# Variants of a minibinder against Cu-Zn superoxide dismutase

The target was superoxide dismutase [Cu-Zn] from Gammaproteobacteria.

Target sequence: MRNPTRSTVPALLVSATLISSSLAYANDSIDVDIYQATTEGRADALGAVTLEENEHGVLITTALNGLGPGPHGFHLHENPDCGPATKDGETTPAGAAGGHYDPDNTGSHKGPFSTEGHLGDLPRIHVGQEGKSEQTYLVPRLRMDDFRGRALVIHQGGDNYADEPQPLGGGGARVACGVVPGQ

Starting binder sequence: SKLRKRMPAIPVRVKAENGEPVPTFVFLLPGYIVSSPKVIVDKKGRLKINLLIEFSDGSVKELEVKTPRKLSDEELKEYVMDKIIEVVEAH

All structures and binding effects described here were predicted by computation, not measured.

## Leu28Tyr

Leu28, on the binder's second strand, lay against target His56, Leu138 and Pro140. With tyrosine there, the variant was predicted to bind better and became the baseline, the design on which further edits were made. Tyr28 kept Leu138 and Pro140 but let go of His56, while binder Ser35 settled against target Gln135. A flat ring probably suited the leucine and proline surface better.

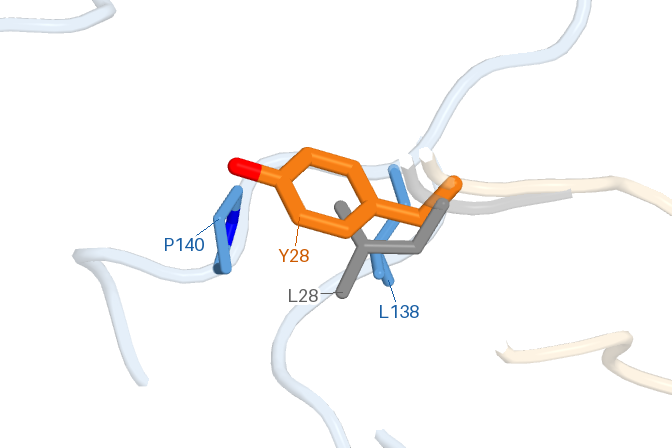
Leu28Tyr beside target Leu138 and Pro140, with the old binder laid onto the new pose, the old side chain gray, the new one orange and target residues blue. Here and below, any dashes link polar atoms that lie close in one sampled model; the description keeps to bonds found in a majority of the models.

## Tyr28Trp

Binder Tyr28, resting on target Leu138 and Pro140, was enlarged to tryptophan. The prediction was essentially unchanged, so tyrosine stayed. The indole reached target Phe113 as well, but binder Ser35 lost its hydrogen bond and packing with target Gln135. The gain and the loss may have cancelled.

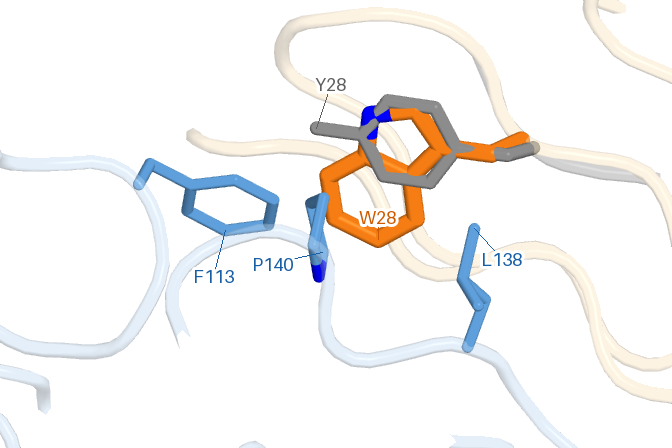
Tyr28Trp with target Phe113, Leu138 and Pro140.

## Ile10Ser + Lys48Trp

Ile10, on the binder's first strand, touched target His56, whereas Lys48, on its fourth, had no lasting target contact. Changing them to serine and tryptophan put the variant far behind in the prediction, and neither edit was kept. Ser10 hydrogen-bonded to target Asn54, and Trp48 found no partner. The binder moved, and its Glu54 no longer lay against target Tyr161. This variant alone could not apportion the damage.

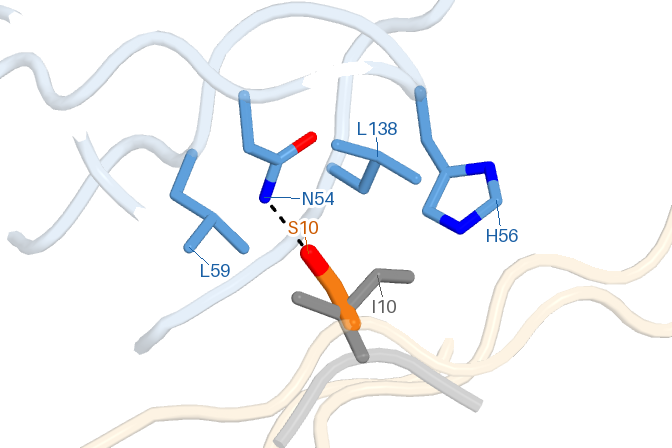
Ile10Ser with target Asn54, His56, Leu59 and Leu138.

## Lys48Leu + Glu54Asn

On the binder's fourth strand, the unengaged Lys48 became leucine and Glu54 became asparagine. The glutamate had formed a salt bridge with target Arg124 and hydrogen bonds to His126 and Tyr161, also lying against Arg124 and Tyr161. The pair underperformed in silico and was dropped. Leu48 made no stable contact, and Asn54 only grazed those partners and target Phe113. Losing the carboxylate's charge and reach was the likelier cause, though the edits were not separated.

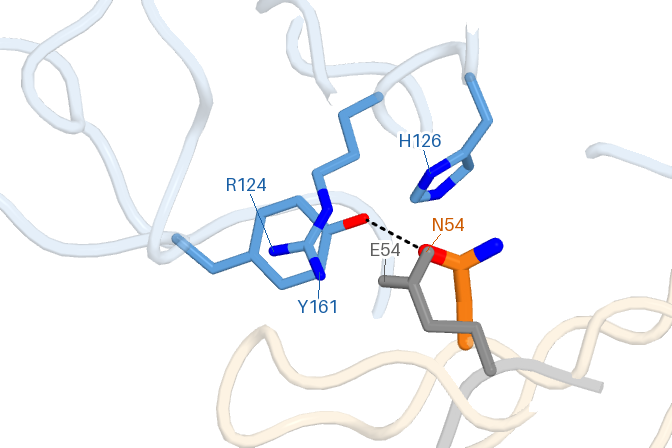
Glu54Asn with target Arg124, His126 and Tyr161.

## Ser56Asp

Ser56, in a binder loop that brushed target Phe113, was replaced by aspartate. The edit was expected to reduce affinity, and serine remained. Asp56 had no persistent contact, and the binder repositioned, losing Glu54's packing with target Tyr161 and the hydrogen bond from its Gly58 backbone to target Arg124. A charge beside an aromatic surface, and close to Glu54, may have unsettled the loop.

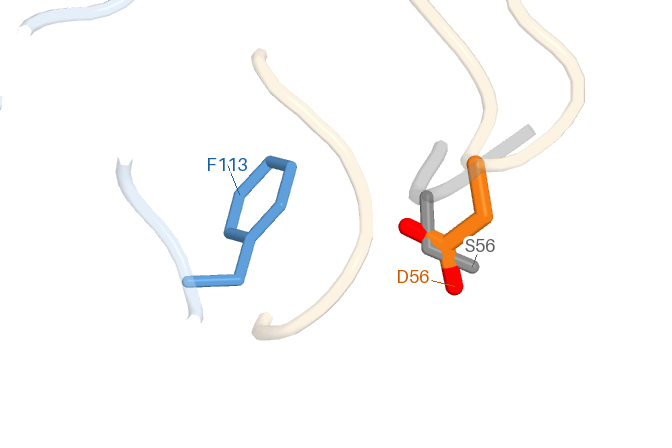
Ser56Asp with target Phe113.

## Glu54Lys

This edit reversed the charge of binder Glu54, the partner of target Arg124, His126 and Tyr161. The variant was predicted to bind far worse and was set aside. Lys54 managed only a hydrogen bond to the Arg124 backbone, the binder sat differently, and its Ser35 parted from target Gln135. Replacing a salt bridge with like charges plausibly explained the size of the drop.

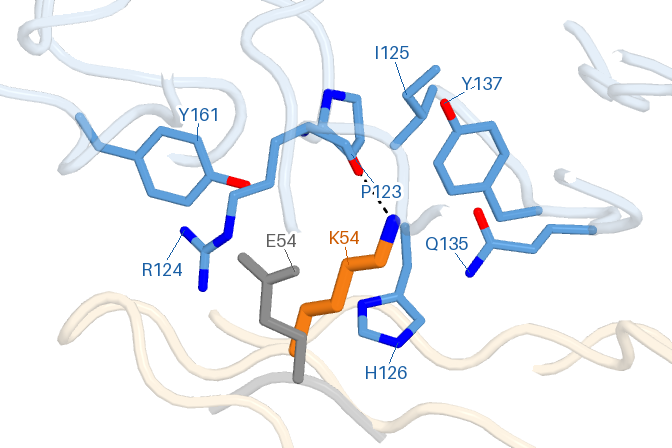
Glu54Lys among target residues including Arg124, His126, Gln135 and Tyr161.

## Pro8Ser + Arg13Leu

Both edits fell on the binder's first strand, where Pro8 leaned on target His56 and Arg13 had no regular partner. The variant came out about level in the prediction, leaving the baseline as it was. Neither Ser8 nor Leu13 held a target contact. The proline's contact with His56 therefore seemed dispensable, unless the second edit had masked its loss.

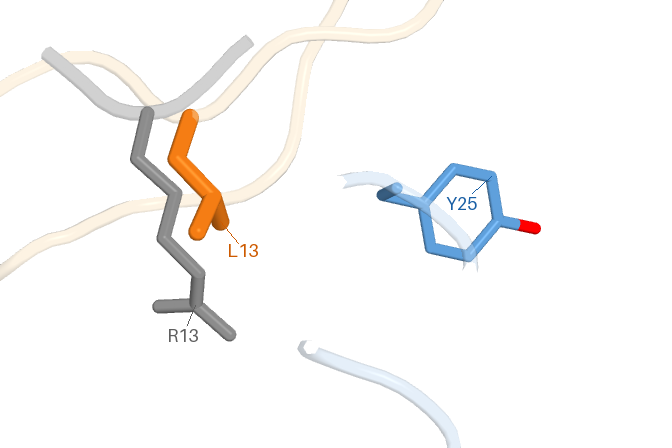
Arg13Leu with target Tyr25.

## Gly31Phe

Gly31, in a binder loop just within reach of target Phe113, became phenylalanine. This was expected to hurt binding severely, and glycine was retained. The new ring still only skimmed Phe113. The binder changed position, bringing its Ile10 onto target Leu138 while its Glu54 lost packing with target Tyr161. The loop may have needed backbone angles that favor glycine, or lacked room for a large side chain.

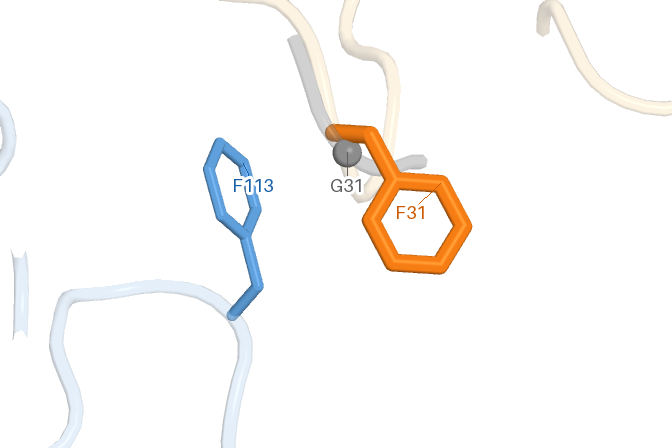
Gly31Phe with target Phe113, the old binder superposed on the new pose.

## Leu52Ile

Leu52, on the binder's fourth strand against target His126, was exchanged for its isomer isoleucine. Predicted binding hardly moved, and leucine stayed. Ile52 met the same histidine, suggesting that this contact was indifferent to where the side chain branched.

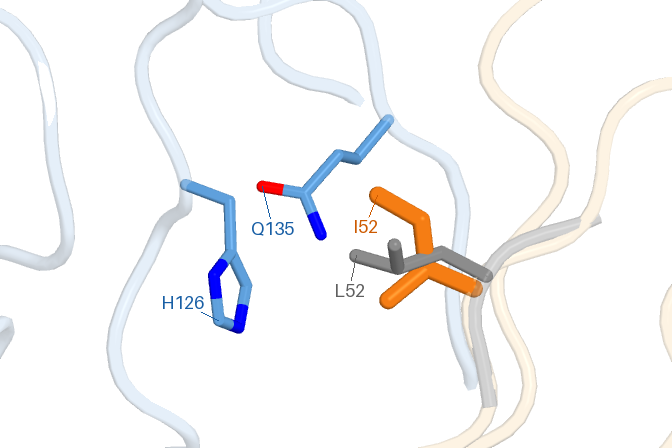
Leu52Ile with target His126 and Gln135.

## Ile10Ser

Binder Ile10, which touched target His56, was now changed to serine on its own. The variant came out behind in the prediction and was not kept. Ser10 hydrogen-bonded to target Asn54 and, along with binder Val12, contacted target Leu59. Farther away, binder Glu54 lost hold of target Tyr161, and binder Gly58 lost its backbone bond to target Arg124. A small polar residue apparently could not seat the binder as isoleucine did. The drop was milder than with Ile10Ser + Lys48Trp, implying that the tryptophan had added harm in that pairing.

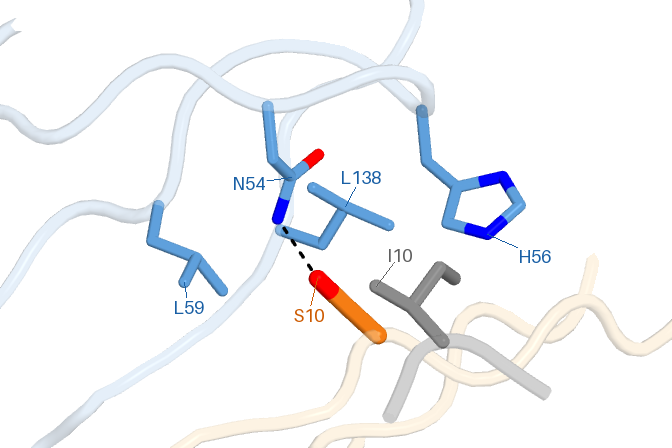
Ile10Ser with target Asn54, His56, Leu59 and Leu138.

## Val26Leu

Val26, on the binder's second strand, nestled against target Leu59, Thr136 and Tyr137. Lengthening it to leucine was expected to reduce affinity, so valine remained. Leu26 kept Thr136 and Tyr137 but traded Leu59 for target Leu138, which binder Ile10 also reached. The longer side chain probably fitted this space less comfortably, despite being just as nonpolar.

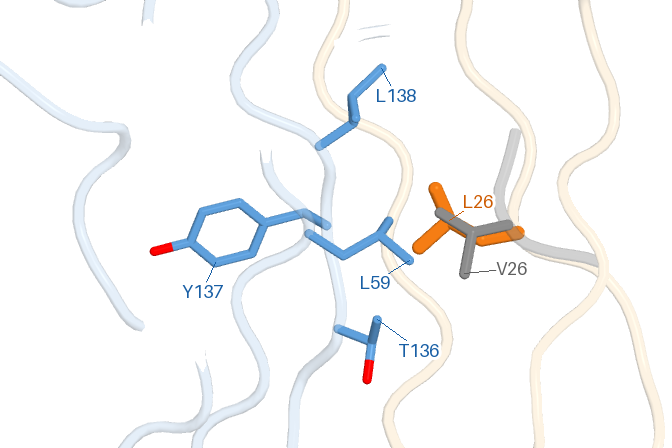
Val26Leu with target Leu59, Thr136, Tyr137 and Leu138.

## Pro8Ile

Binder Pro8, the first-strand residue on target His56, became isoleucine. This variant outperformed the baseline in silico and replaced it. Ile8 still met His56, and binder Ile10 gained contacts with target Leu59 and Leu138. Isoleucine favors strands and may have helped its neighbor settle onto that hydrophobic patch. Merely removing proline seemed insufficient, since serine, tried alongside Arg13Leu, had brought no gain.

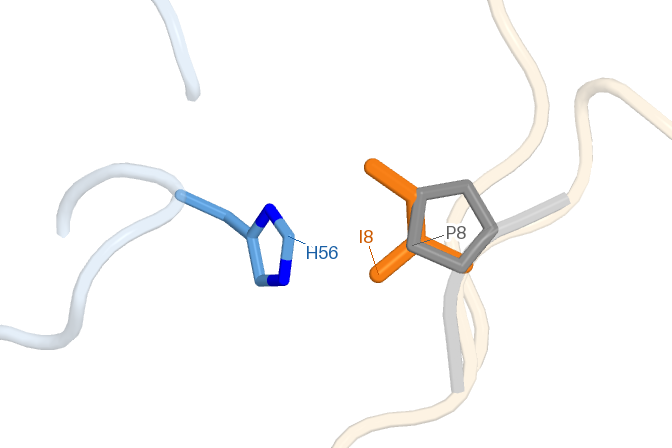
Pro8Ile with target His56, the old binder superposed on the new pose.

## Ile8Thr + Val26Lys

Binder Ile8, on target His56, became threonine, while binder Val26, now against target Leu59 and Thr136, became lysine. The variant was predicted to bind much worse, and the baseline stood. Thr8 retained His56, Lys26 kept only Thr136, and binder Pro37 came against target Glu134. A long, charged side chain in a confined, largely nonpolar spot was the natural suspect, but the threonine could have contributed.

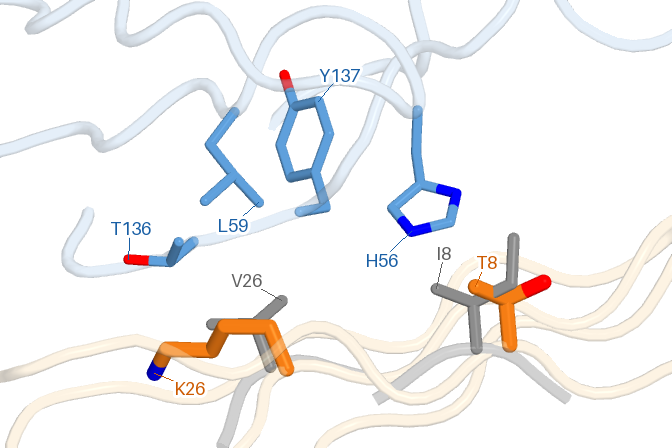
Ile8Thr + Val26Lys with target His56, Leu59, Thr136 and Tyr137.

## Pro21Glu + Pro37Thr

Two binder prolines were replaced together: Pro21, on the second strand with no stable target contact, and Pro37, on the third and lightly touching target Glu134. The pair was expected to enhance affinity, and both edits entered the baseline. Glu21 remained unengaged, Thr37 only brushed target Glu134 and Gln135, and a salt bridge from binder Lys38 to Glu134 disappeared. The contacts did not explain the gain. Restoring backbone amide hydrogens may have regularized the strands, but neither edit could be credited alone.

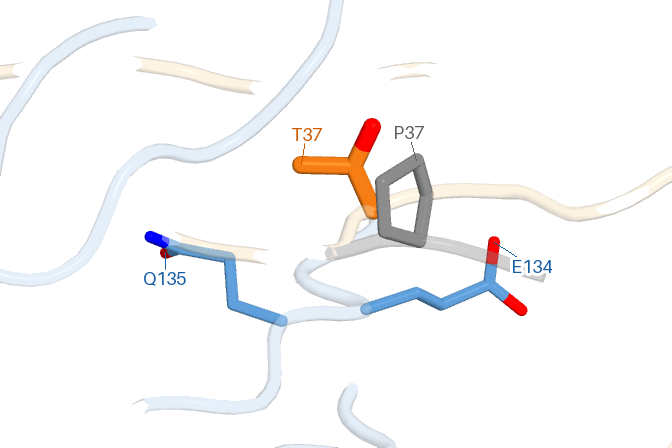
Pro37Thr with target Glu134 and Gln135.

## Ile10Arg

Binder Ile10, by now seated on target Leu59 and Leu138, was changed to arginine. The variant underperformed in silico, and isoleucine stayed. Arg10 left both leucines for target Asn54, and the binder's placement altered. As with serine, a polar side chain had turned toward the asparagine, which seemed a poor exchange for hydrophobic bulk.

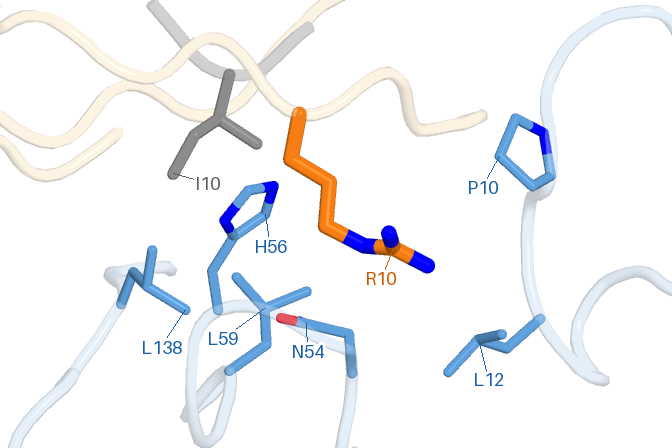
Ile10Arg among target residues including Asn54, His56, Leu59 and Leu138.

## Glu54Ile

Isoleucine replaced binder Glu54, which still bridged to target Arg124 and hydrogen-bonded to His126 and Tyr161. The edit was expected to hurt and was not carried forward. Ile54 made only glancing contact with target Phe113 and Arg124. Together with the asparagine and lysine variants, this suggested that the site wanted a carboxylate, with neutral residues costly and a positive one costlier.

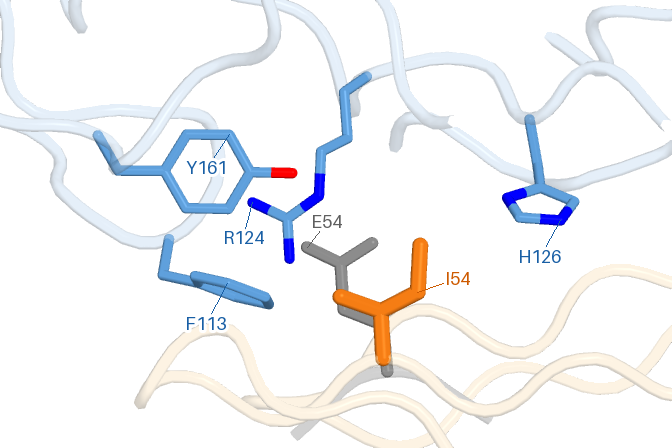
Glu54Ile with target Phe113, Arg124, His126 and Tyr161.

## Val26Ser

Binder Val26, against target Leu59 and Thr136, was trimmed to serine. Predicted binding was about the same, and the baseline kept valine. Ser26 only grazed target Leu59, Thr136 and Tyr137, and binder Ile10 lost contact with Leu59. Since a small polar residue was tolerated while the leucine and lysine variants fell behind, size appeared to matter more here than hydrophobicity.

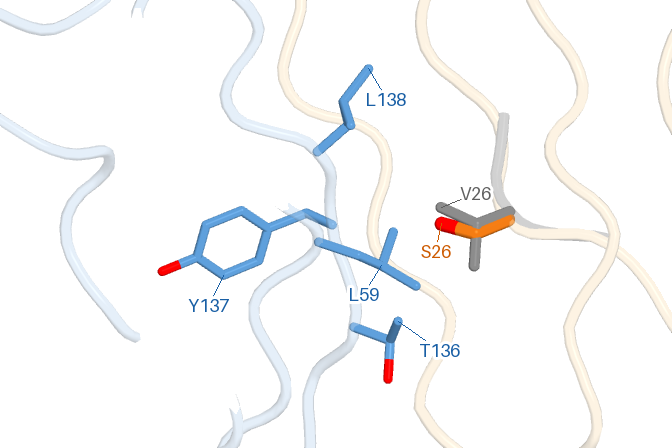
Val26Ser with target Leu59, Thr136, Tyr137 and Leu138.

## Pro8Ile + Pro21Glu + Leu28Tyr + Pro37Thr

The best design overall carried these four edits. It was predicted to bind far better than the starting binder, and its interface was modelled with confidence.

Final binder sequence: SKLRKRMIAIPVRVKAENGEEVPTFVFYLPGYIVSSTKVIVDKKGRLKINLLIEFSDGSVKELEVKTPRKLSDEELKEYVMDKIIEVVEAH

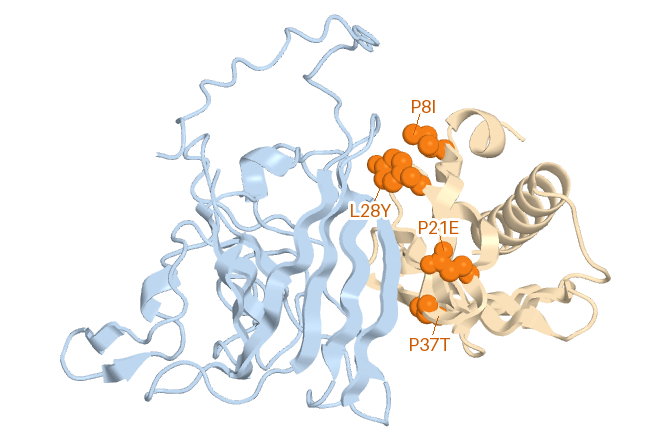
The whole final complex, with the target pale blue, the binder pale orange and the side chains that differ from the start as orange spheres.

## What the predictions favored against this target

The predictions favored a binder that paired a strand with the target and flanked it with hydrophobic and charged contacts. Binder Ser36 bonded backbone to backbone with target Thr136, Ser35 hydrogen-bonded to target Gln135, and Ile33 covered target Phe113, Pro123 and Tyr137. These positions were never edited, so their importance was inferred from the structure alone.

Around target His56, Leu59, Leu138 and Pro140, the preferred binder residues were isoleucines at 8 and 10, an aromatic ring at 28, and something compact, valine or serine, at 26. Across the interface, glutamate at binder position 54 was favored for target Arg124, His126 and Tyr161, while either leucine or isoleucine served at 52. Replacing the binder's strand prolines at 21 and 37 together was also expected to help.

The changes to avoid in the binder, by these predictions, were removing or especially reversing the charge at 54, polar residues at 10, longer side chains at 26, and a bulky ring at 31 or aspartate at 56 in the loops beside target Phe113.